# Designing a minibinder against a DNA glycosylase

Our target was a DNA-formamidopyrimidine glycosylase family protein from Acetobacteraceae, possibly just one domain of it. Enzymes of this family remove oxidized bases from DNA.

Target sequence: MPELPEVETVMRGMRVHLEGHTISHASTHHTGLRWPFPPGLAKALSGRRVGGFARRGKYILITLSGGMVALLHLGMSGRIVLSRPDADEPVAPPARPAHLVIETRAGARCGLVDPRRFGMVDLV

We began with this 67-residue helical binder: MLLEELKRLFEEFEKNESEEIFEKFEDAFFKYIKENGDEGYLELSEKEQFKIKRAFKWKAEYLKKKQ

Computed backbone of the complex, before any changes:
Amino acid sequence: MPELPEVETVMRGMRVHLEGHTISHASTHHTGLRWPFPPGLAKALSGRRVGGFARRGKYILITLSGGMVALLHLGMSGRIVLSRPDADEPVAPPARPAHLVIETRAGARCGLVDPRRFGMVDLV
Amino acid sequence: MLLEELKRLFEEFEKNESEEIFEKFEDAFFKYIKENGDEGYLELSEKEQFKIKRAFKWKAEYLKKKQ
């Protein structure tokens, strides 16, 4: 289970790849985790600029253009897999497909992988 | 027992929705899952699972307001 220092490290990694960038595409695998994704999550994310990141306990808050906030909790097994378009060697793909993927116009990718599905993604 | 503690904390949260009580409930919930695995979650009734989901949704809305 990710603890506070691990959640902080994950948030900072996401910030490095995503902050200030515009989401070009988002996709989901299945309709959610143990809690459903917000209806239309992928569509709602597409086209939005990532404004910033904050952590509140084990929750990661992502400010998006238009006053939207994405909320992320990694639960028991959630991991964030990050890559850049001009990375040296591609990171080996995860053993399972990411439940949520976002890509930026600059080509960065961010995937949520949560095998036990106790994490949460919400738009608030 | 962990299950009894989880149920007690959930009932306390329902009576007084606060961040302090939610955090105690949240810690108890993930401790319960750690000790009992996915099977422990599936043994919770649909009503209990719904209530837990509602509590986590409350936390999400609370955090947005603090933003």

The site spanned target strands, carrying Y59, L61, V69, H73, M120 and D122, and loops, carrying R34, W35, M76, R116 and F118. The binder faced it with its second, third and fourth helices.

Every structure and binding effect here was predicted by computer, and none was measured at the bench. Each mutant was built from the best design so far, the current lead, and compared with it.

## Around the target's W35 and R116

We started with G37M, and the predicted effect was negative. The binder's G37 sat in a loop, just grazing the target's R116. With methionine there, the complex could not be modelled reliably. Perhaps this turn needed glycine's flexibility or small size.

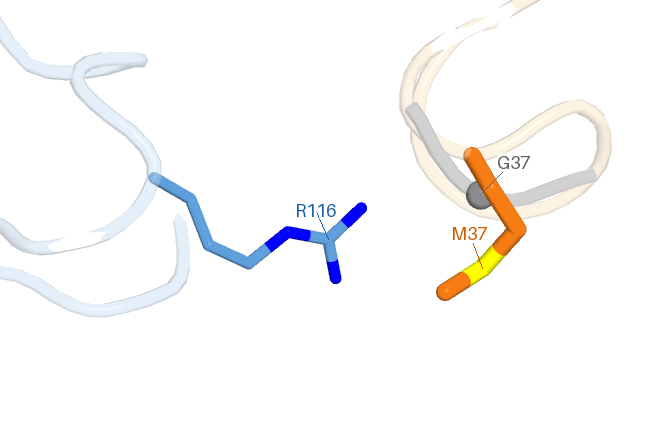
G37M near the target's R116, with old side chains gray, new ones orange and target residues blue. The close-ups each come from a single predicted structure, whose polar contacts are dashed; the text goes by what most predictions agree on, which may be fewer bonds.

Next came K53F, with a large positive predicted effect that made it the current lead. On the fourth helix, both lysine and phenylalanine lay against the target's W35 and P36, but a nonpolar ring probably suited those rings better than a flexible, charged chain. The binder's Y41 also gained a hydrogen bond to W35, and its K57 reached the target's M120.

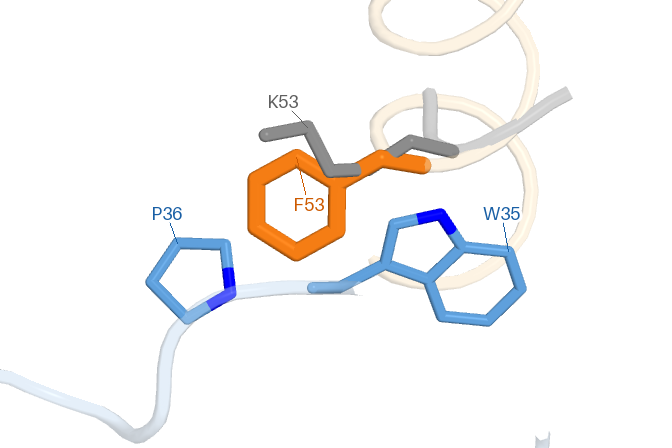
K53F beside the target's W35 and P36.

## Across the loops and strands

For F30S + L63Y, the predicted effect was strongly negative. The binder's F30 had covered the target's M1, H73, G75 and M76, while its L63 nestled among the target's R56, Y59, L61 and L71. Serine may have left a hollow, or tyrosine may have crowded the strands, but no trustworthy model emerged to tell us.

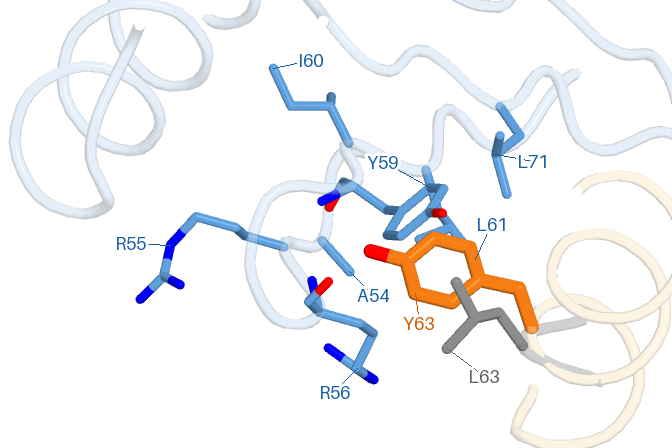
L63Y, overlaid on the earlier design's pose, near the target's R56, Y59, L61 and L71.

Y41H + F53Y gave a large negative predicted effect. The binder's Y41 had touched the target's R34 and F118 and hydrogen-bonded to W35, which its F53 also contacted. The mutant's placement was uncertain, so I can only suggest that a shorter ring or an added hydroxyl disturbed this cluster.

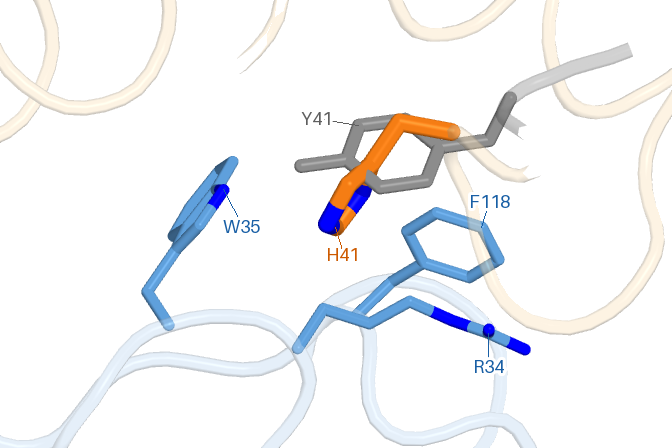
Y41H, overlaid on the earlier design's pose, beside the target's R34, W35 and F118.

With K34I, on the second helix, the predicted effect was negative. Lysine and isoleucine both rested against the target's M76, so the contacts left this result unexplained.

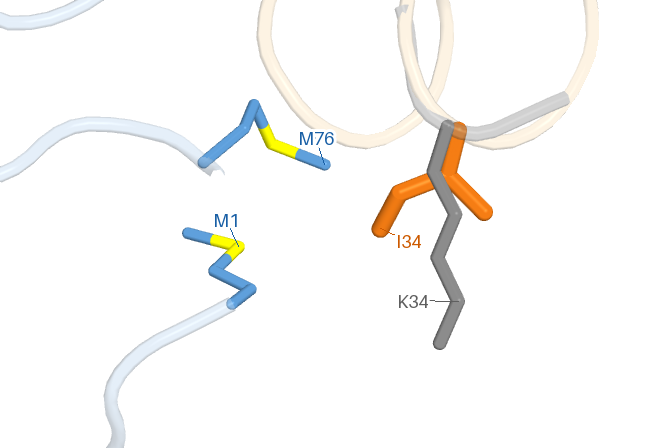
K34I near the target's M1 and M76.

## Along the target's strands

The predicted effect of F10L + E61R was positive, and this mutant became the current lead. Binder position 10, on the first helix, had no lasting target contact either way, and position 61 only brushed the target's V124 before and after. Arginine may have suited the nearby acidic D122 of the target better than glutamate did, though neither change was tested alone.

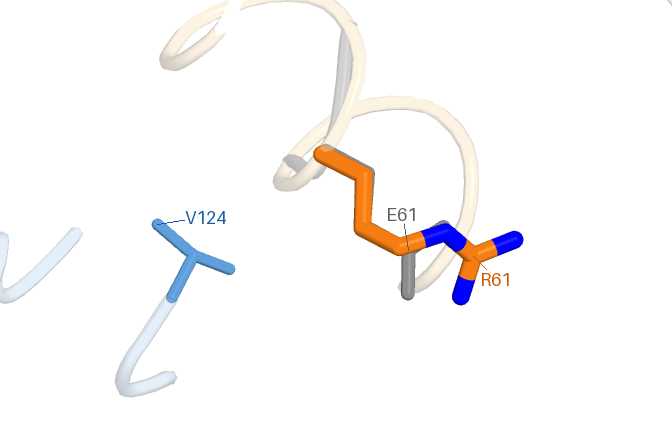
E61R beside the target's V124.

K59M + Q67M had a positive predicted effect and took over as the current lead. The binder's M59 kept lysine's contact with the target's Y59, while its M67 added the target's V69 to an existing contact with L61. Flexible, nonpolar methionines plausibly matched this greasy surface.

Their neighbors shifted too. The binder's E26 moved its hydrogen bond from the target's Y59 to H73, its F22 met that Y59, and its F53 reached M120, while its F29 left W35.

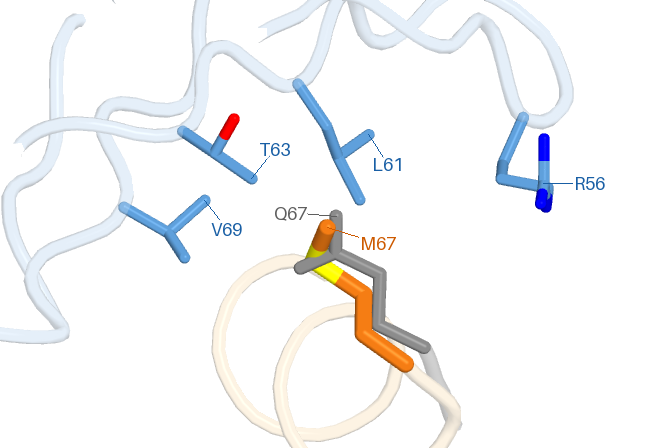
Q67M among the target's R56, L61, T63 and V69.

Then came F56L + M59W, where the predicted effect was sharply negative. The binder's L56 still touched the target's W35 and M120, but lacked phenylalanine's contact with H73 and the backbone hydrogen bond to Y59. Tryptophan stayed against the target's Y59, yet the neighboring shifts I just described were reversed. A smaller side chain beside a bulkier one may have reseated the helix.

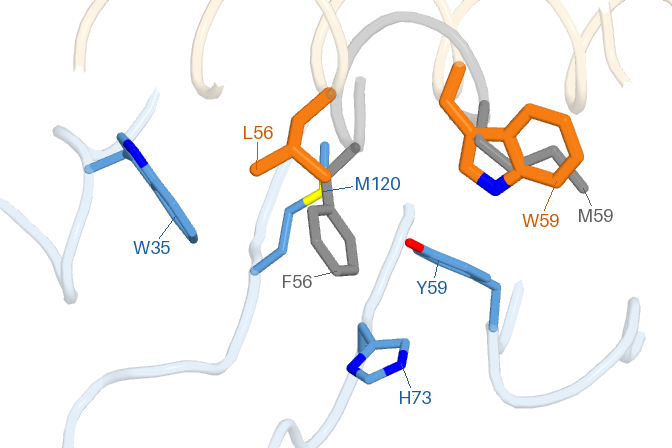
F56L + M59W with the target's W35, Y59, H73 and M120.

E26F + M67Q carried a heavily negative predicted effect. Phenylalanine lay against the target's K58 and H73 but could not make glutamate's hydrogen bond, and glutamine only skimmed the target's L61, T63 and V69. The binder's F56 lost its H73 contact and backbone hydrogen bond, and its R61 lost a salt bridge that the current lead made to the target's D122. Either change could have been responsible.

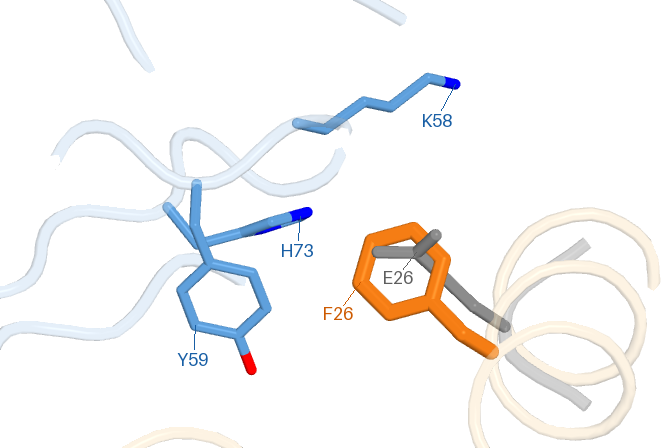
E26F near the target's K58, Y59 and H73.

## The arginine pair and the target's Y59

Moving to the third helix, D38W + L42Q produced a large negative predicted effect. The binder's D38 had formed salt bridges with the target's R34 and R116. Tryptophan leaned on R34 and F118 instead, with no charge to offer, and the binder's Y41 lost touch with R34. Position 42 gave up only a faint contact with that arginine, so I suspect the salt bridges mattered more.

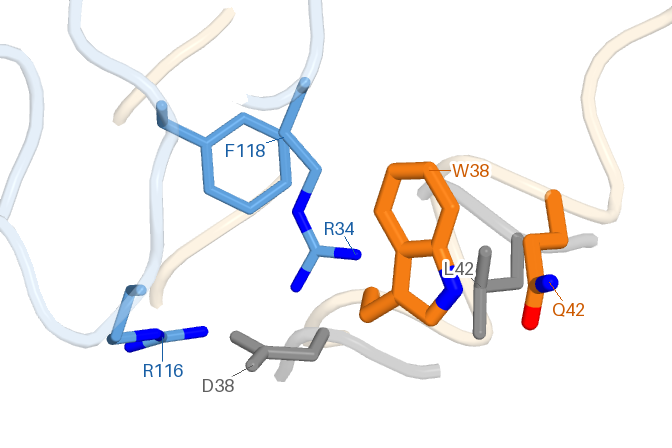
D38W + L42Q beside the target's R34, R116 and F118.

What about E26N + M59F? Its predicted effect was strongly negative. Asparagine hydrogen-bonded to the target's Y59 rather than H73. Phenylalanine kept methionine's contact with that tyrosine, but the binder's F22 lost its own, F56 lost its backbone hydrogen bond there, and F53 left the target's M120. Much of this echoed the M59W mutant, hinting that rings fitted poorly at binder position 59, although both came with a second change.

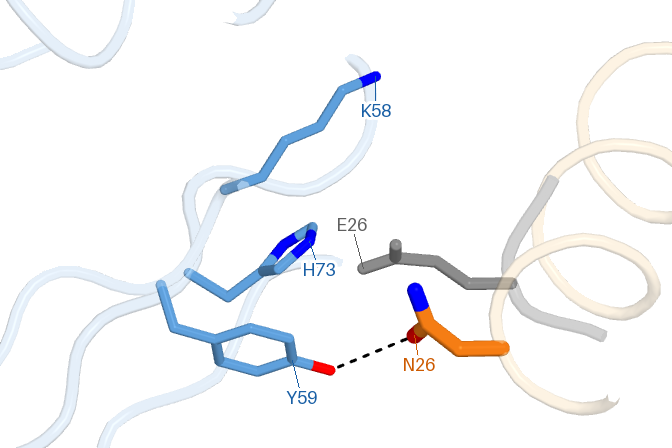
E26N near the target's K58, Y59 and H73.

## Around the target's M76 and F118

For I33A + Y41F, the predicted effect was negative and large. The binder's I33 had spanned the target's M76 and F118. Alanine kept F118 and gained a backbone hydrogen bond to R116, but no longer reached M76. Phenylalanine retained tyrosine's neighbors without its hydrogen bond to the target's W35, and the binder's F56 lost W35 too. Lost bulk, the missing hydroxyl or both could account for the result.

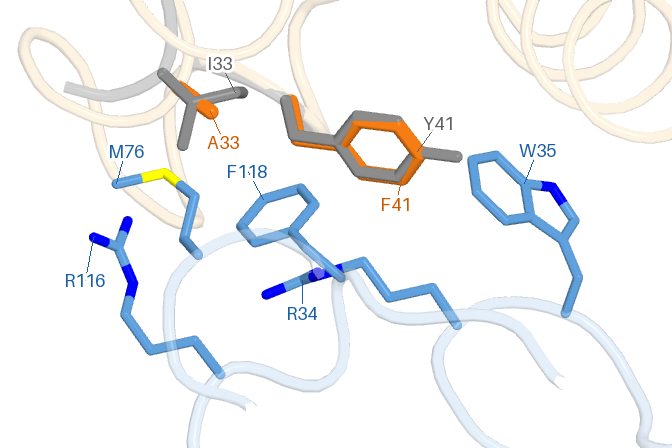
I33A + Y41F among the target's R34, W35, M76, R116 and F118.

K34L was essentially neutral in its predicted effect, and the current lead stayed. Leucine settled against the target's M76, which lysine by now only grazed. Together with K34I, this suggested that a nonpolar side chain here bought nothing.

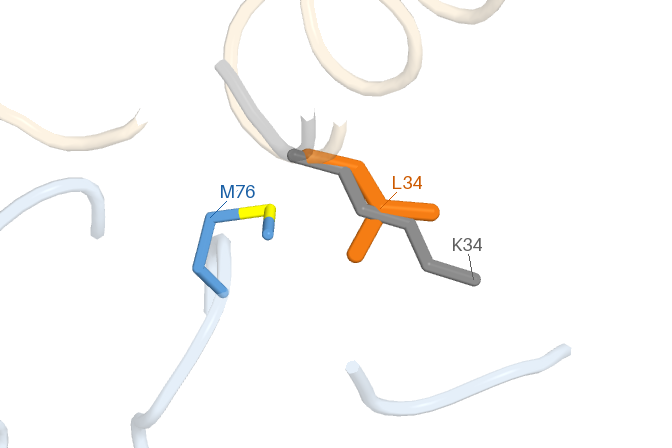
K34L beside the target's M76.

F30Y + F53L came out with a negative predicted effect. Tyrosine preserved the contacts with the target's M1, H73, G75 and M76, whereas leucine held W35 but fell short of M120. The lost reach offered one explanation, and a hydroxyl in largely nonpolar surroundings offered another.

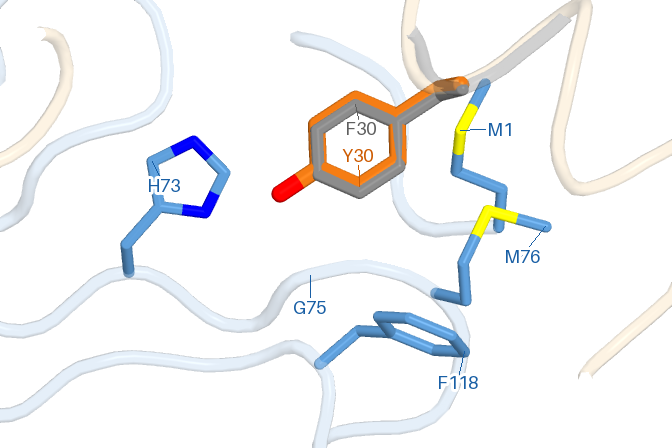
F30Y among the target's M1, H73, G75, M76 and F118.

## The edges of the interface

The predicted effect of G37A + D38G was strongly negative. Alanine grazed the target's R116 much as glycine had, but the new G38 made only glancing contact with R116 and F118, and the salt bridges were gone. Both mutants that removed the binder's D38 thus fared badly, consistent with a need for acid there, though replacing G37 may also have hurt.

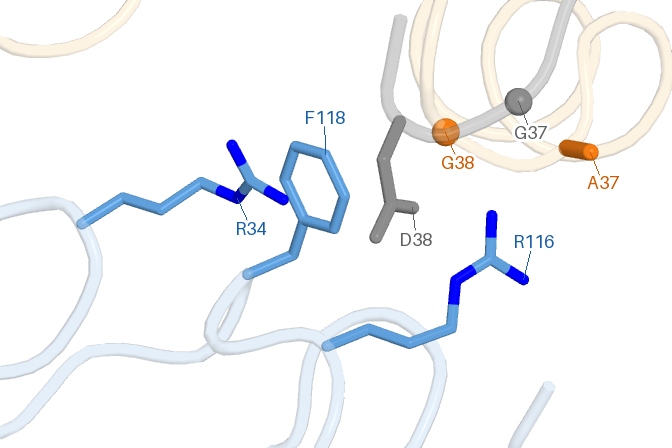
G37A + D38G near the target's R34, R116 and F118.

With R61W + L63P, we saw a large negative predicted effect. Tryptophan kept the contact with the target's V124 but gave up the salt bridge to D122. Proline touched only the target's R56, abandoning Y59, L61 and L71, and it probably distorted the fourth helix, since the binder's A60 and K64 also lost contacts with the strands.

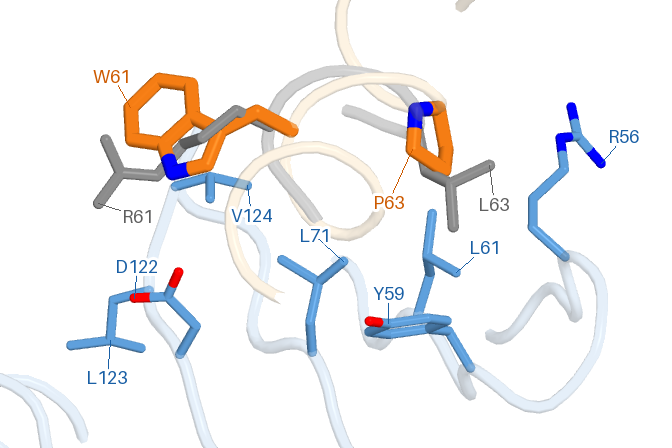
R61W + L63P along the target's R56, Y59, L61, L71, D122 and V124.

## What this target wants

The best design overall carried F10L + K53F + K59M + E61R + Q67M. Its interface was modelled with confidence, and its predicted binding was far better than the starting design's.

Final sequence: MLLEELKRLLEEFEKNESEEIFEKFEDAFFKYIKENGDEGYLELSEKEQFKIFRAFKWMARYLKKKM

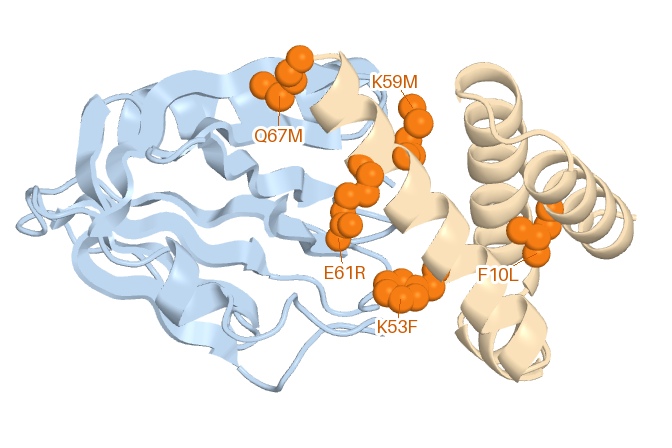
The final complex, with the target pale blue, the binder pale orange and side chains that differ from the start as orange spheres.

So what did the predictions favor? The clearest evidence was for phenylalanine at binder position 53, against the target's W35 and M120. Most other preferences came from paired changes and were less certain.

Over the target's loops and H73, the predictions favored the binder's F30, I33 and F56 for nonpolar bulk, and Y41 for a ring that could hydrogen-bond to W35. Along the strands, they favored flexible or aliphatic side chains: the binder's M59 against the target's Y59, with its L63 and M67 over the patch around the target's L61. They also favored matching polar partners, with binder D38 facing R34 and R116, binder E26 facing H73, and binder R61 facing D122.

The things to avoid, by these predictions, were replacing the binder's loop glycine at 37, shrinking its nonpolar anchors, putting rings at 59 or proline in the fourth helix, and trading a salt bridge or hydrogen bond for bulk alone.